Client: The target is the Cyanophage baseplate Pam3 plug gp18 domain-containing protein from Bacillota.

Target sequence: MIDYISIEKNLIPYQFDIQLGGITFTSEINYNGEYDYFTIDLYKGEEVVLLGEKIVYGKPLFTTFLHLPIPPVLIVPLDLADEETRVTYENLNVKVFLYIIGDEPDAIQ

Starting minibinder: QELRIFIKISRAIMKYFRETMRFARENGFGDELMEEVKEFMREVFRRLEKKHEEIGTERAREVLEELREMMKELLSN

Folding the sequences together gives this model.
């Protein structure tokens, strides 16, 4: 099964915990209403891992900073119906989803 | 089947790579910056390979070979 990160757009900005490669991180999602885009911050405990990563259609998140202590997990914003070309407020969690690839959940037994 | 969804995601990433290479060439990226872009693409591709190998089906192997050929074309220019 391919998982995705469910985003509550009406609550932005907000933080949520995410498990990547068996490690728990805290993410914060923000929205820029002037240019209609989202960003994500990533924390491990109180430690800042990454700030202000723009969520771009088709671009795997967190890969620009491969030297950081981030597990080898791909998070990709996509519309599987191939109808959208951007991540927008209107389409996020409606047609465009943040799909998680490579996070192997062996624990569900 | 979830493999079909994963294949669509893999191909969308390859499309993003192609657009990235086109942008880099059109804007005259120098050798160092171009190599950084290619290393980014290789690292993402390794993660796609790992997932296809974990699935391990005949179809996943066929798709992986297709993706490898696309990467070879992208990185050769």
């Amino acid at each position: 099964m391919i998982d995705y990160i469910s985003i509550e757009k009406n609550l932005i900005p907000y933080q949520f915990d995410i498990q990547l490669g068996g490690i728990t991180f805290t993410s914060e999602i923000n929205y820029n209403g002037e240019y209609d885009y989202f960003t994500i911050d990533l924390y491990k405990g109180e430690e800042v891992v990454l700030l202000g990563e723009k969520i771009v259609y088709g671009k795997p998140l967190f890969t620009t900073f491969l030297h950081l202590p981030i597990p080898p997990v791909l998070i990709v914003p996509l519309d599987l119906a191939d109808e959208e070309t951007r991540v927008t407020y209107e389409n996020l969690n409606v047609k465009v989803f943040l799909y998680i690839i490579g996070d192997e959940p062996d624990a569900i037994q | 089947q979830e493999l079909r969804i994963f294949i669509k995601i893999s191909r969308a990433i390859m499309k993003y790579f192609r657009e990235t290479m086109r942008f880099a060439r059109e804007n005259g990226f120098g050798d160092e910056l171009m190599e950084e872009v290619k290393e980014f693409m290789r690292e993402v591709f390794r993660r796609l390979e790992k997932k296809h190998e974990e699935i391990g089906t005949e179809r996943a192997r066929e798709v992986l070979e297709e993706l490898r050929e696309m990467m070879k074309e992208l990185l050769s220019n």

Consultant: Every structure and outcome here reflects a computed prediction of the interface rather than a laboratory measurement.

Client: What does Y16E do in the binder's first helix?

Consultant: It is predicted to improve binding, and becomes the current lead. The starting binder has no reliable placement, whereas Glu16 forms a salt bridge with target Lys59, rests against Pro60 and hydrogen-bonds to Thr63. Pairing opposite charges may help position the helix.

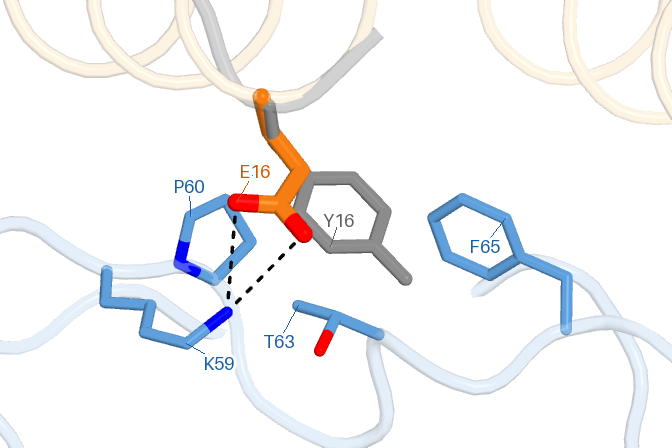
Y16E near target Lys59, Pro60 and Thr63, with the old binder overlaid on the new pose, the old side chain gray, the new orange and target residues blue. Each close-up shows one of several predicted models, with close polar atoms joined by dashes; the text follows the consensus of the predictions, so the two can differ.

Client: And R47L, in the second helix?

Consultant: Predicted binding improves, so Leu47 is carried forward. Arg47 made a salt bridge with target Asp103 and a hydrogen bond to Pro72's backbone. Leucine gives these up, keeps contact with Pro72 and Gly102, and adds Val73, suggesting that nonpolar packing matters more here. Binder Glu36 also gains a hydrogen bond to target His67.

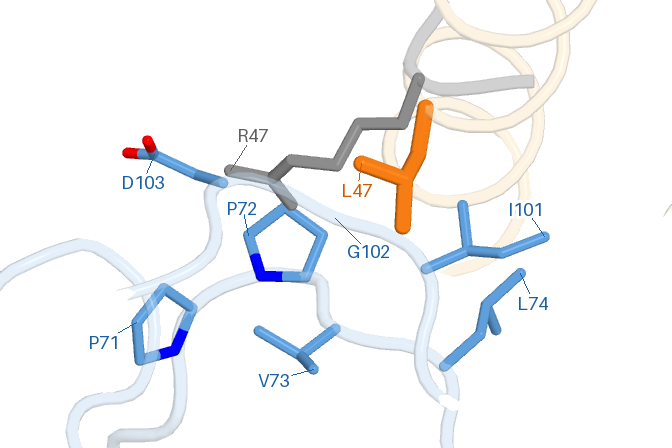
R47L beside target Pro72, Val73, Gly102 and Asp103.

Client: What about A12V+E16N+K72D?

Consultant: Together they are predicted to impair binding severely, leaving no dependable pose. Binder Ala12 lay against target Pro60, where valine may crowd, and neutral Asn16 cannot form a salt bridge with target Lys59. Binder Lys72, in the third helix, had no consistent contact. No single replacement can be blamed.

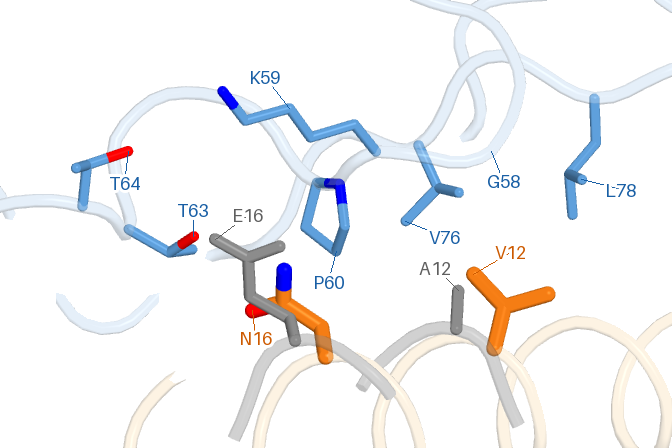
E16N and A12V near target Lys59, Pro60 and Thr63.

Client: How does I5F fare in the first helix?

Consultant: It is expected to impair binding. Phenylalanine meets target Ile2, Leu80 and Tyr99 just as isoleucine did, but binder Glu2, Ile13 and Glu36 lose contacts with target Met1, Pro60 and His67, respectively. The larger ring may shift the binder.

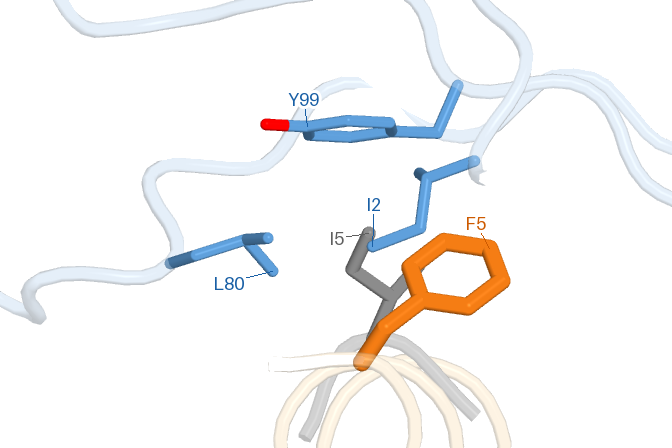
I5F among target Ile2, Leu80 and Tyr99.

Client: And I5Y?

Consultant: This variant is also predicted to impair binding. Tyrosine keeps isoleucine's partners and adds a hydrogen bond to target Ile100's backbone, yet the same contacts disappear elsewhere as with phenylalanine. That bond apparently cannot offset the ring's bulk.

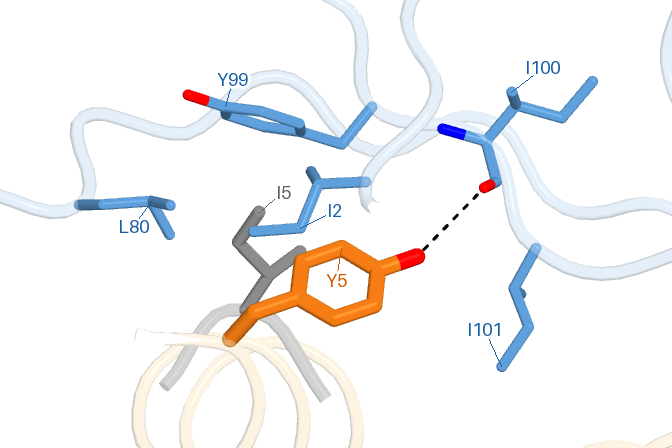
I5Y with target Ile2, Leu80, Tyr99 and Ile100.

Client: What happens with L47S?

Consultant: Predicted binding is greatly impaired. Leucine sat against target Pro72, Val73 and Gly102, while serine only grazes Gly102 and Asp103. A small polar side chain probably leaves this patch uncovered.

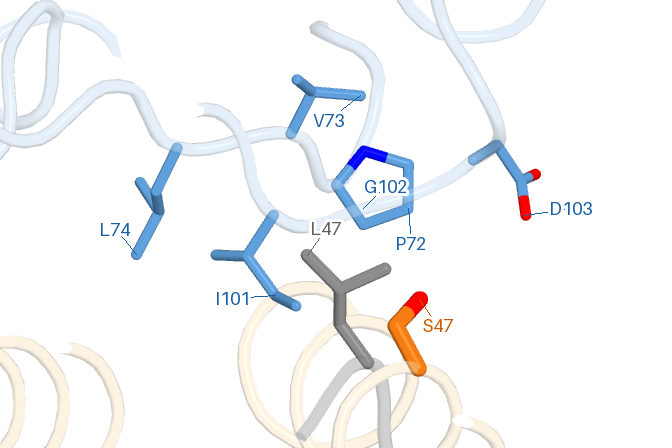
L47S near target Pro72, Val73, Gly102 and Asp103.

Client: And K51M, further along the second helix?

Consultant: It is predicted to impair binding sharply. Lys51 lay against target Ile2 and Ile101, and with methionine the binder's placement becomes uncertain. Those contacts do not explain the loss, since methionine should suit nonpolar neighbours.

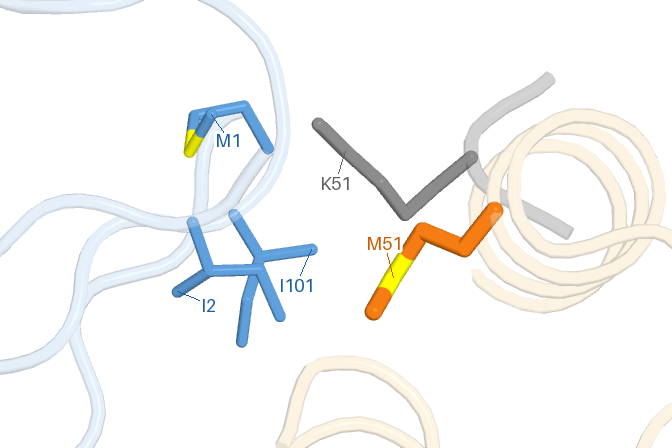
K51M beside target Met1, Ile2 and Ile101.

Client: What does L48A do?

Consultant: It badly impairs modelled binding, and no clear pose remains. Leu48, in the second helix, touched target Leu74 on a strand. Alanine is probably too short to preserve that hydrophobic contact.

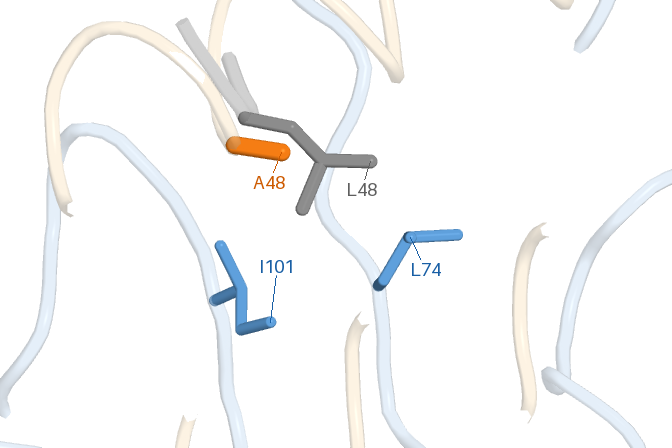
L48A near target Leu74 and Ile101.

Client: What about L48K?

Consultant: Lysine too is predicted to impair binding severely, again without a reliable pose. It has the length but would bring a charge toward target Leu74. This position seems to need both bulk and nonpolar character.

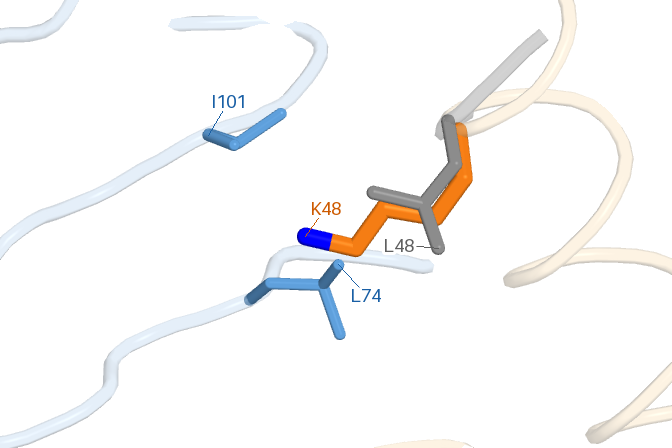
L48K overlaid on the earlier design's pose, near target Leu74 and Ile101.

Client: And I9W, in the first helix?

Consultant: Expect it to impair binding greatly. Ile9 nestled against target strand residues Val76 and Ile101, whereas the tryptophan variant cannot be placed with confidence. Its double ring may simply not fit.

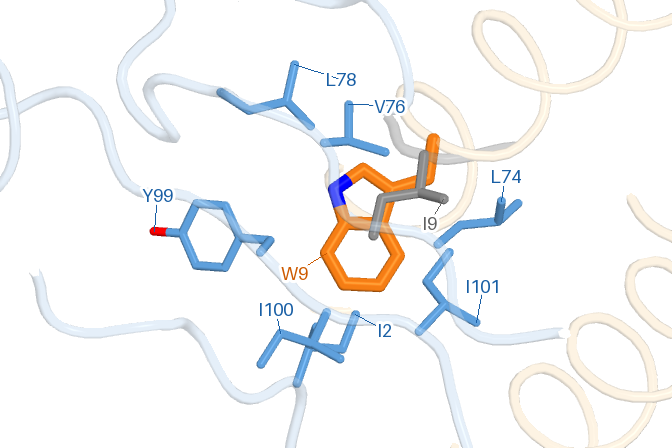
I9W among target Val76, Leu78, Tyr99 and Ile101.

Client: How about V44R, in the second helix?

Consultant: It is predicted to improve binding, and joins Y16E+R47L in the current lead. Arginine retains valine's contact with target Leu74 and adds a hydrogen bond to Pro71's backbone. Its long stem seems to supply packing while its tip reaches a polar partner. Binder Ala12 also gains contact with target Val76.

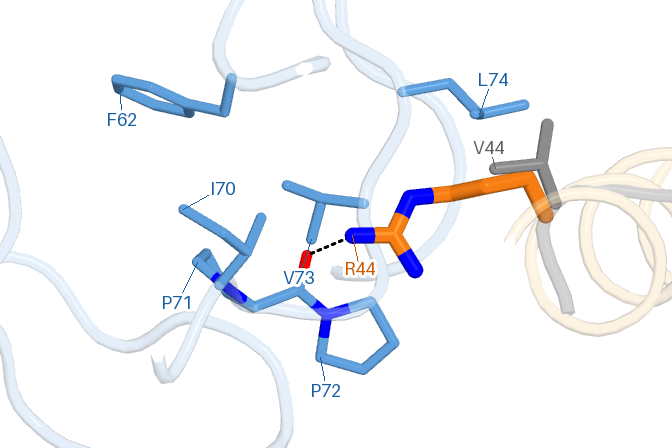
V44R beside target Pro71, Pro72 and Leu74.

Client: What comes of Q1I+K8Y+E16Y?

Consultant: The combination impairs predicted binding. Binder position 1 makes no lasting contact either way. Tyr8 hydrogen-bonds to target Asp82 and Asp79's backbone, and Tyr16 to target Thr63, but the former salt bridges to target Asp82 and Lys59 are gone. Losing those charge pairs is a plausible cause, though the effects are not separated.

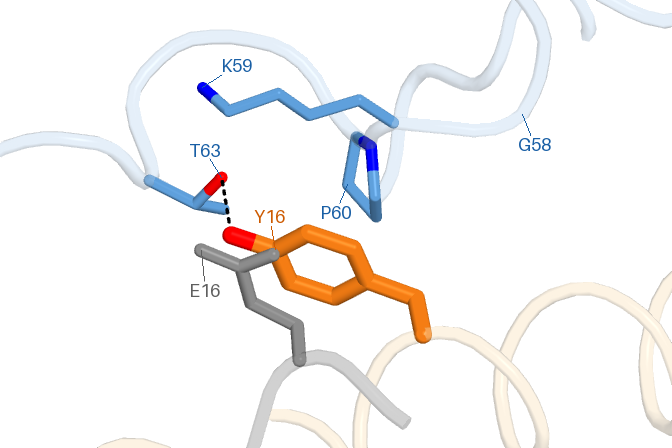
E16Y near target Lys59, Pro60 and Thr63.

Client: And F40Y, in the second helix?

Consultant: Predicted binding is essentially unchanged, so Phe40 stays. The ring's contact moves from target Thr63 to Leu66. Binder Arg44 gains a hydrogen bond to target Val73's backbone while binder Glu16 loses its salt bridge, changes that may cancel.

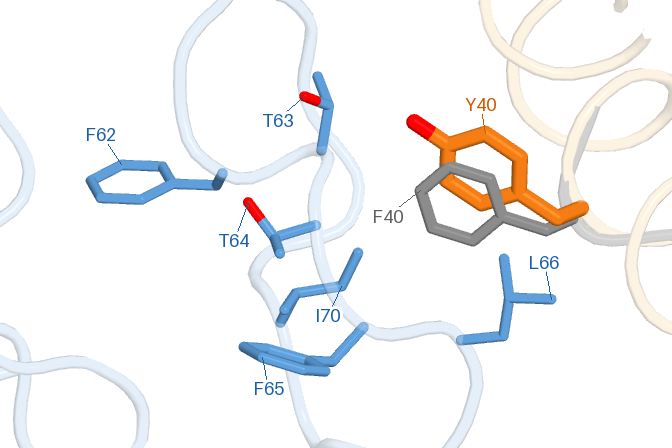
F40Y beside target Thr63 and Leu66.

Client: What does L47Y do?

Consultant: It is predicted to impair binding heavily. Tyrosine keeps contact with target Pro72, Leu74 and Gly102 and hydrogen-bonds to Pro72's backbone, but loses Val73. Arginine and serine also lacked that contact, so leucine's particular fit may be what counts.

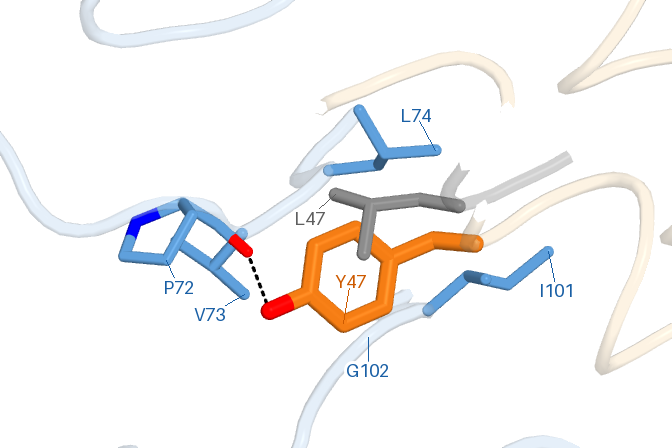
L47Y among target Pro72, Val73, Leu74 and Gly102.

Client: And I5L+F6L+I13V, all in the first helix?

Consultant: Together they are predicted to improve binding, and all enter the current lead. Leu5 keeps target Ile2, Leu80 and Tyr99. Leu6 settles against target Ile2, where Phe6 only brushed Ile101, and Val13 retains target Leu74 but not Pro60. Binder Ile9 gains target Ile2 and Leu78. Compact aliphatic side chains may seat the helix better, but the credit belongs to the set.

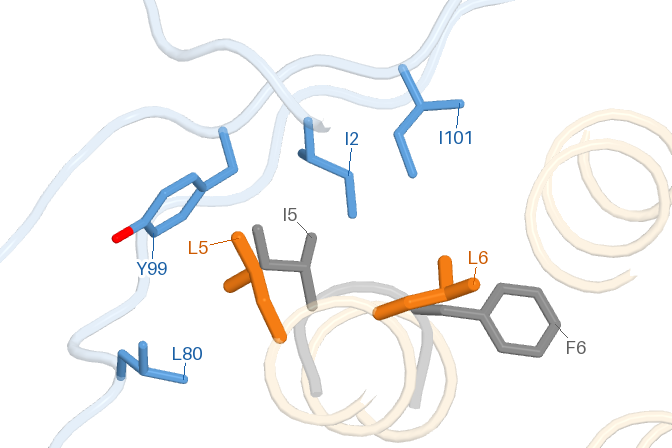
I5L and F6L near target Ile2, Leu80, Tyr99 and Ile101.

Client: How does L5W compare?

Consultant: Modelled binding is impaired. Tryptophan holds on to target Leu80 but loses Ile2 and Tyr99, and binder Ile9 parts from target Ile101. Again, a ring seems to fit poorly here.

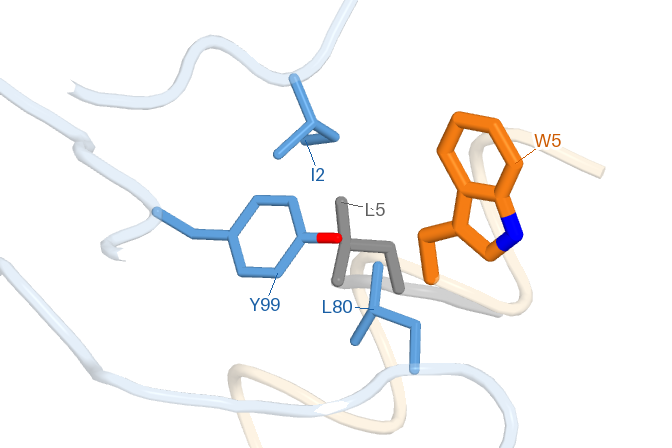
L5W with target Ile2, Leu80 and Tyr99.

Client: What about L5F+E43F+K50R?

Consultant: This variant is predicted to impair binding severely. Phe5 keeps only target Leu80 among leucine's partners. In the second helix, Phe43 touches target Pro72 as glutamate did, and Arg50 loses lysine's faint contact with target Asp103. The result fits the other aromatic replacements at position 5, though the accompanying changes may contribute.

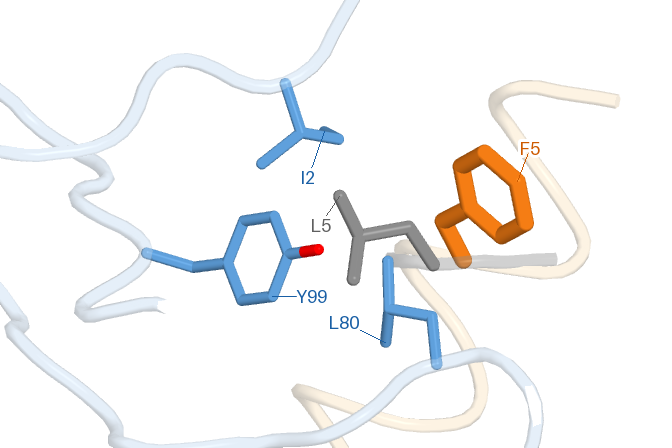
L5F beside target Ile2, Leu80 and Tyr99.

Client: And I9L?

Consultant: It makes little difference to predicted binding, and Ile9 remains. Leucine keeps target Leu78 and Ile101 while exchanging Ile2 and Tyr99 for Val76. The site seems to tolerate a different shape of the same size.

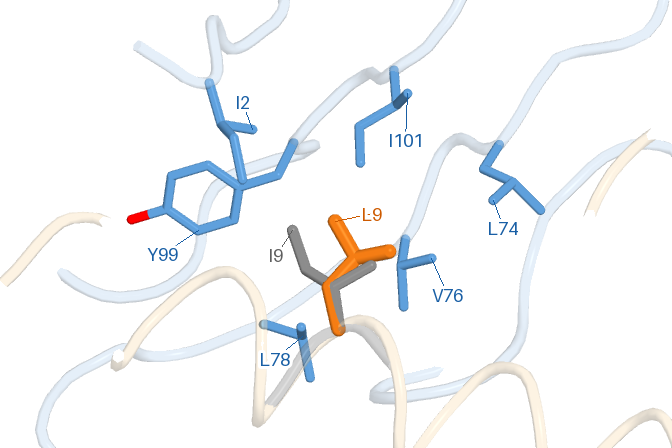
I9L among target Ile2, Val76, Leu78, Tyr99 and Ile101.

Client: What does E2F do, at the start of the first helix?

Consultant: Predicted binding stays about level, so Glu2 is retained. Phenylalanine still touches target Met1 but loses the hydrogen bond to its backbone and the contact with Ile2, suggesting that neither is essential.

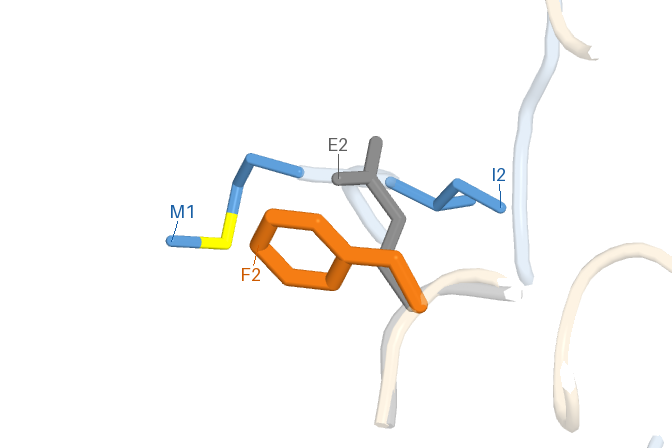
E2F near target Met1 and Ile2.

Client: Which design is best overall?

Consultant: The one carrying I5L+F6L+I13V+Y16E+V44R+R47L. It is predicted to bind far better than the start, with a confidently modelled interface.

Its sequence: QELRLLIKISRAVMKEFRETMRFARENGFGDELMEEVKEFMRERFRLLEKKHEEIGTERAREVLEELREMMKELLSN

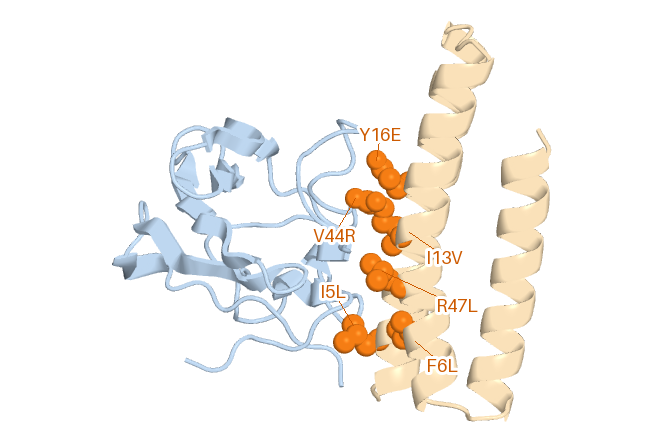
The whole final complex, with the target pale blue, the binder pale orange and side chains that differ from the start as orange spheres.

Client: So what does this target want from a binder?

Consultant: The predictions favor an aliphatic core across the first two helices. Binder Leu5 and isoleucine or leucine at position 9 cover the target patch of Ile2, Leu78, Leu80, Tyr99 and Ile101, with binder Leu6 and Val13 supported only as part of a combination. Binder Leu47 and Leu48 cover the target's stretch from Pro72 to Leu74.

Around that core, they favor binder Glu16 facing target Lys59, Arg44 beside the target's Pro71 loop, and Lys51 near target Met1 and Ile101. Binder Lys8 pairs with target Asp82, though its contribution is not isolated. Binder positions 2 and 40 allow some variation.

They argue against aromatic rings at binder position 5, tryptophan at 9, arginine, serine or tyrosine at 47, alanine or lysine at 48, and methionine at 51. In the core, a close nonpolar fit appears to be worth more than an added hydrogen bond.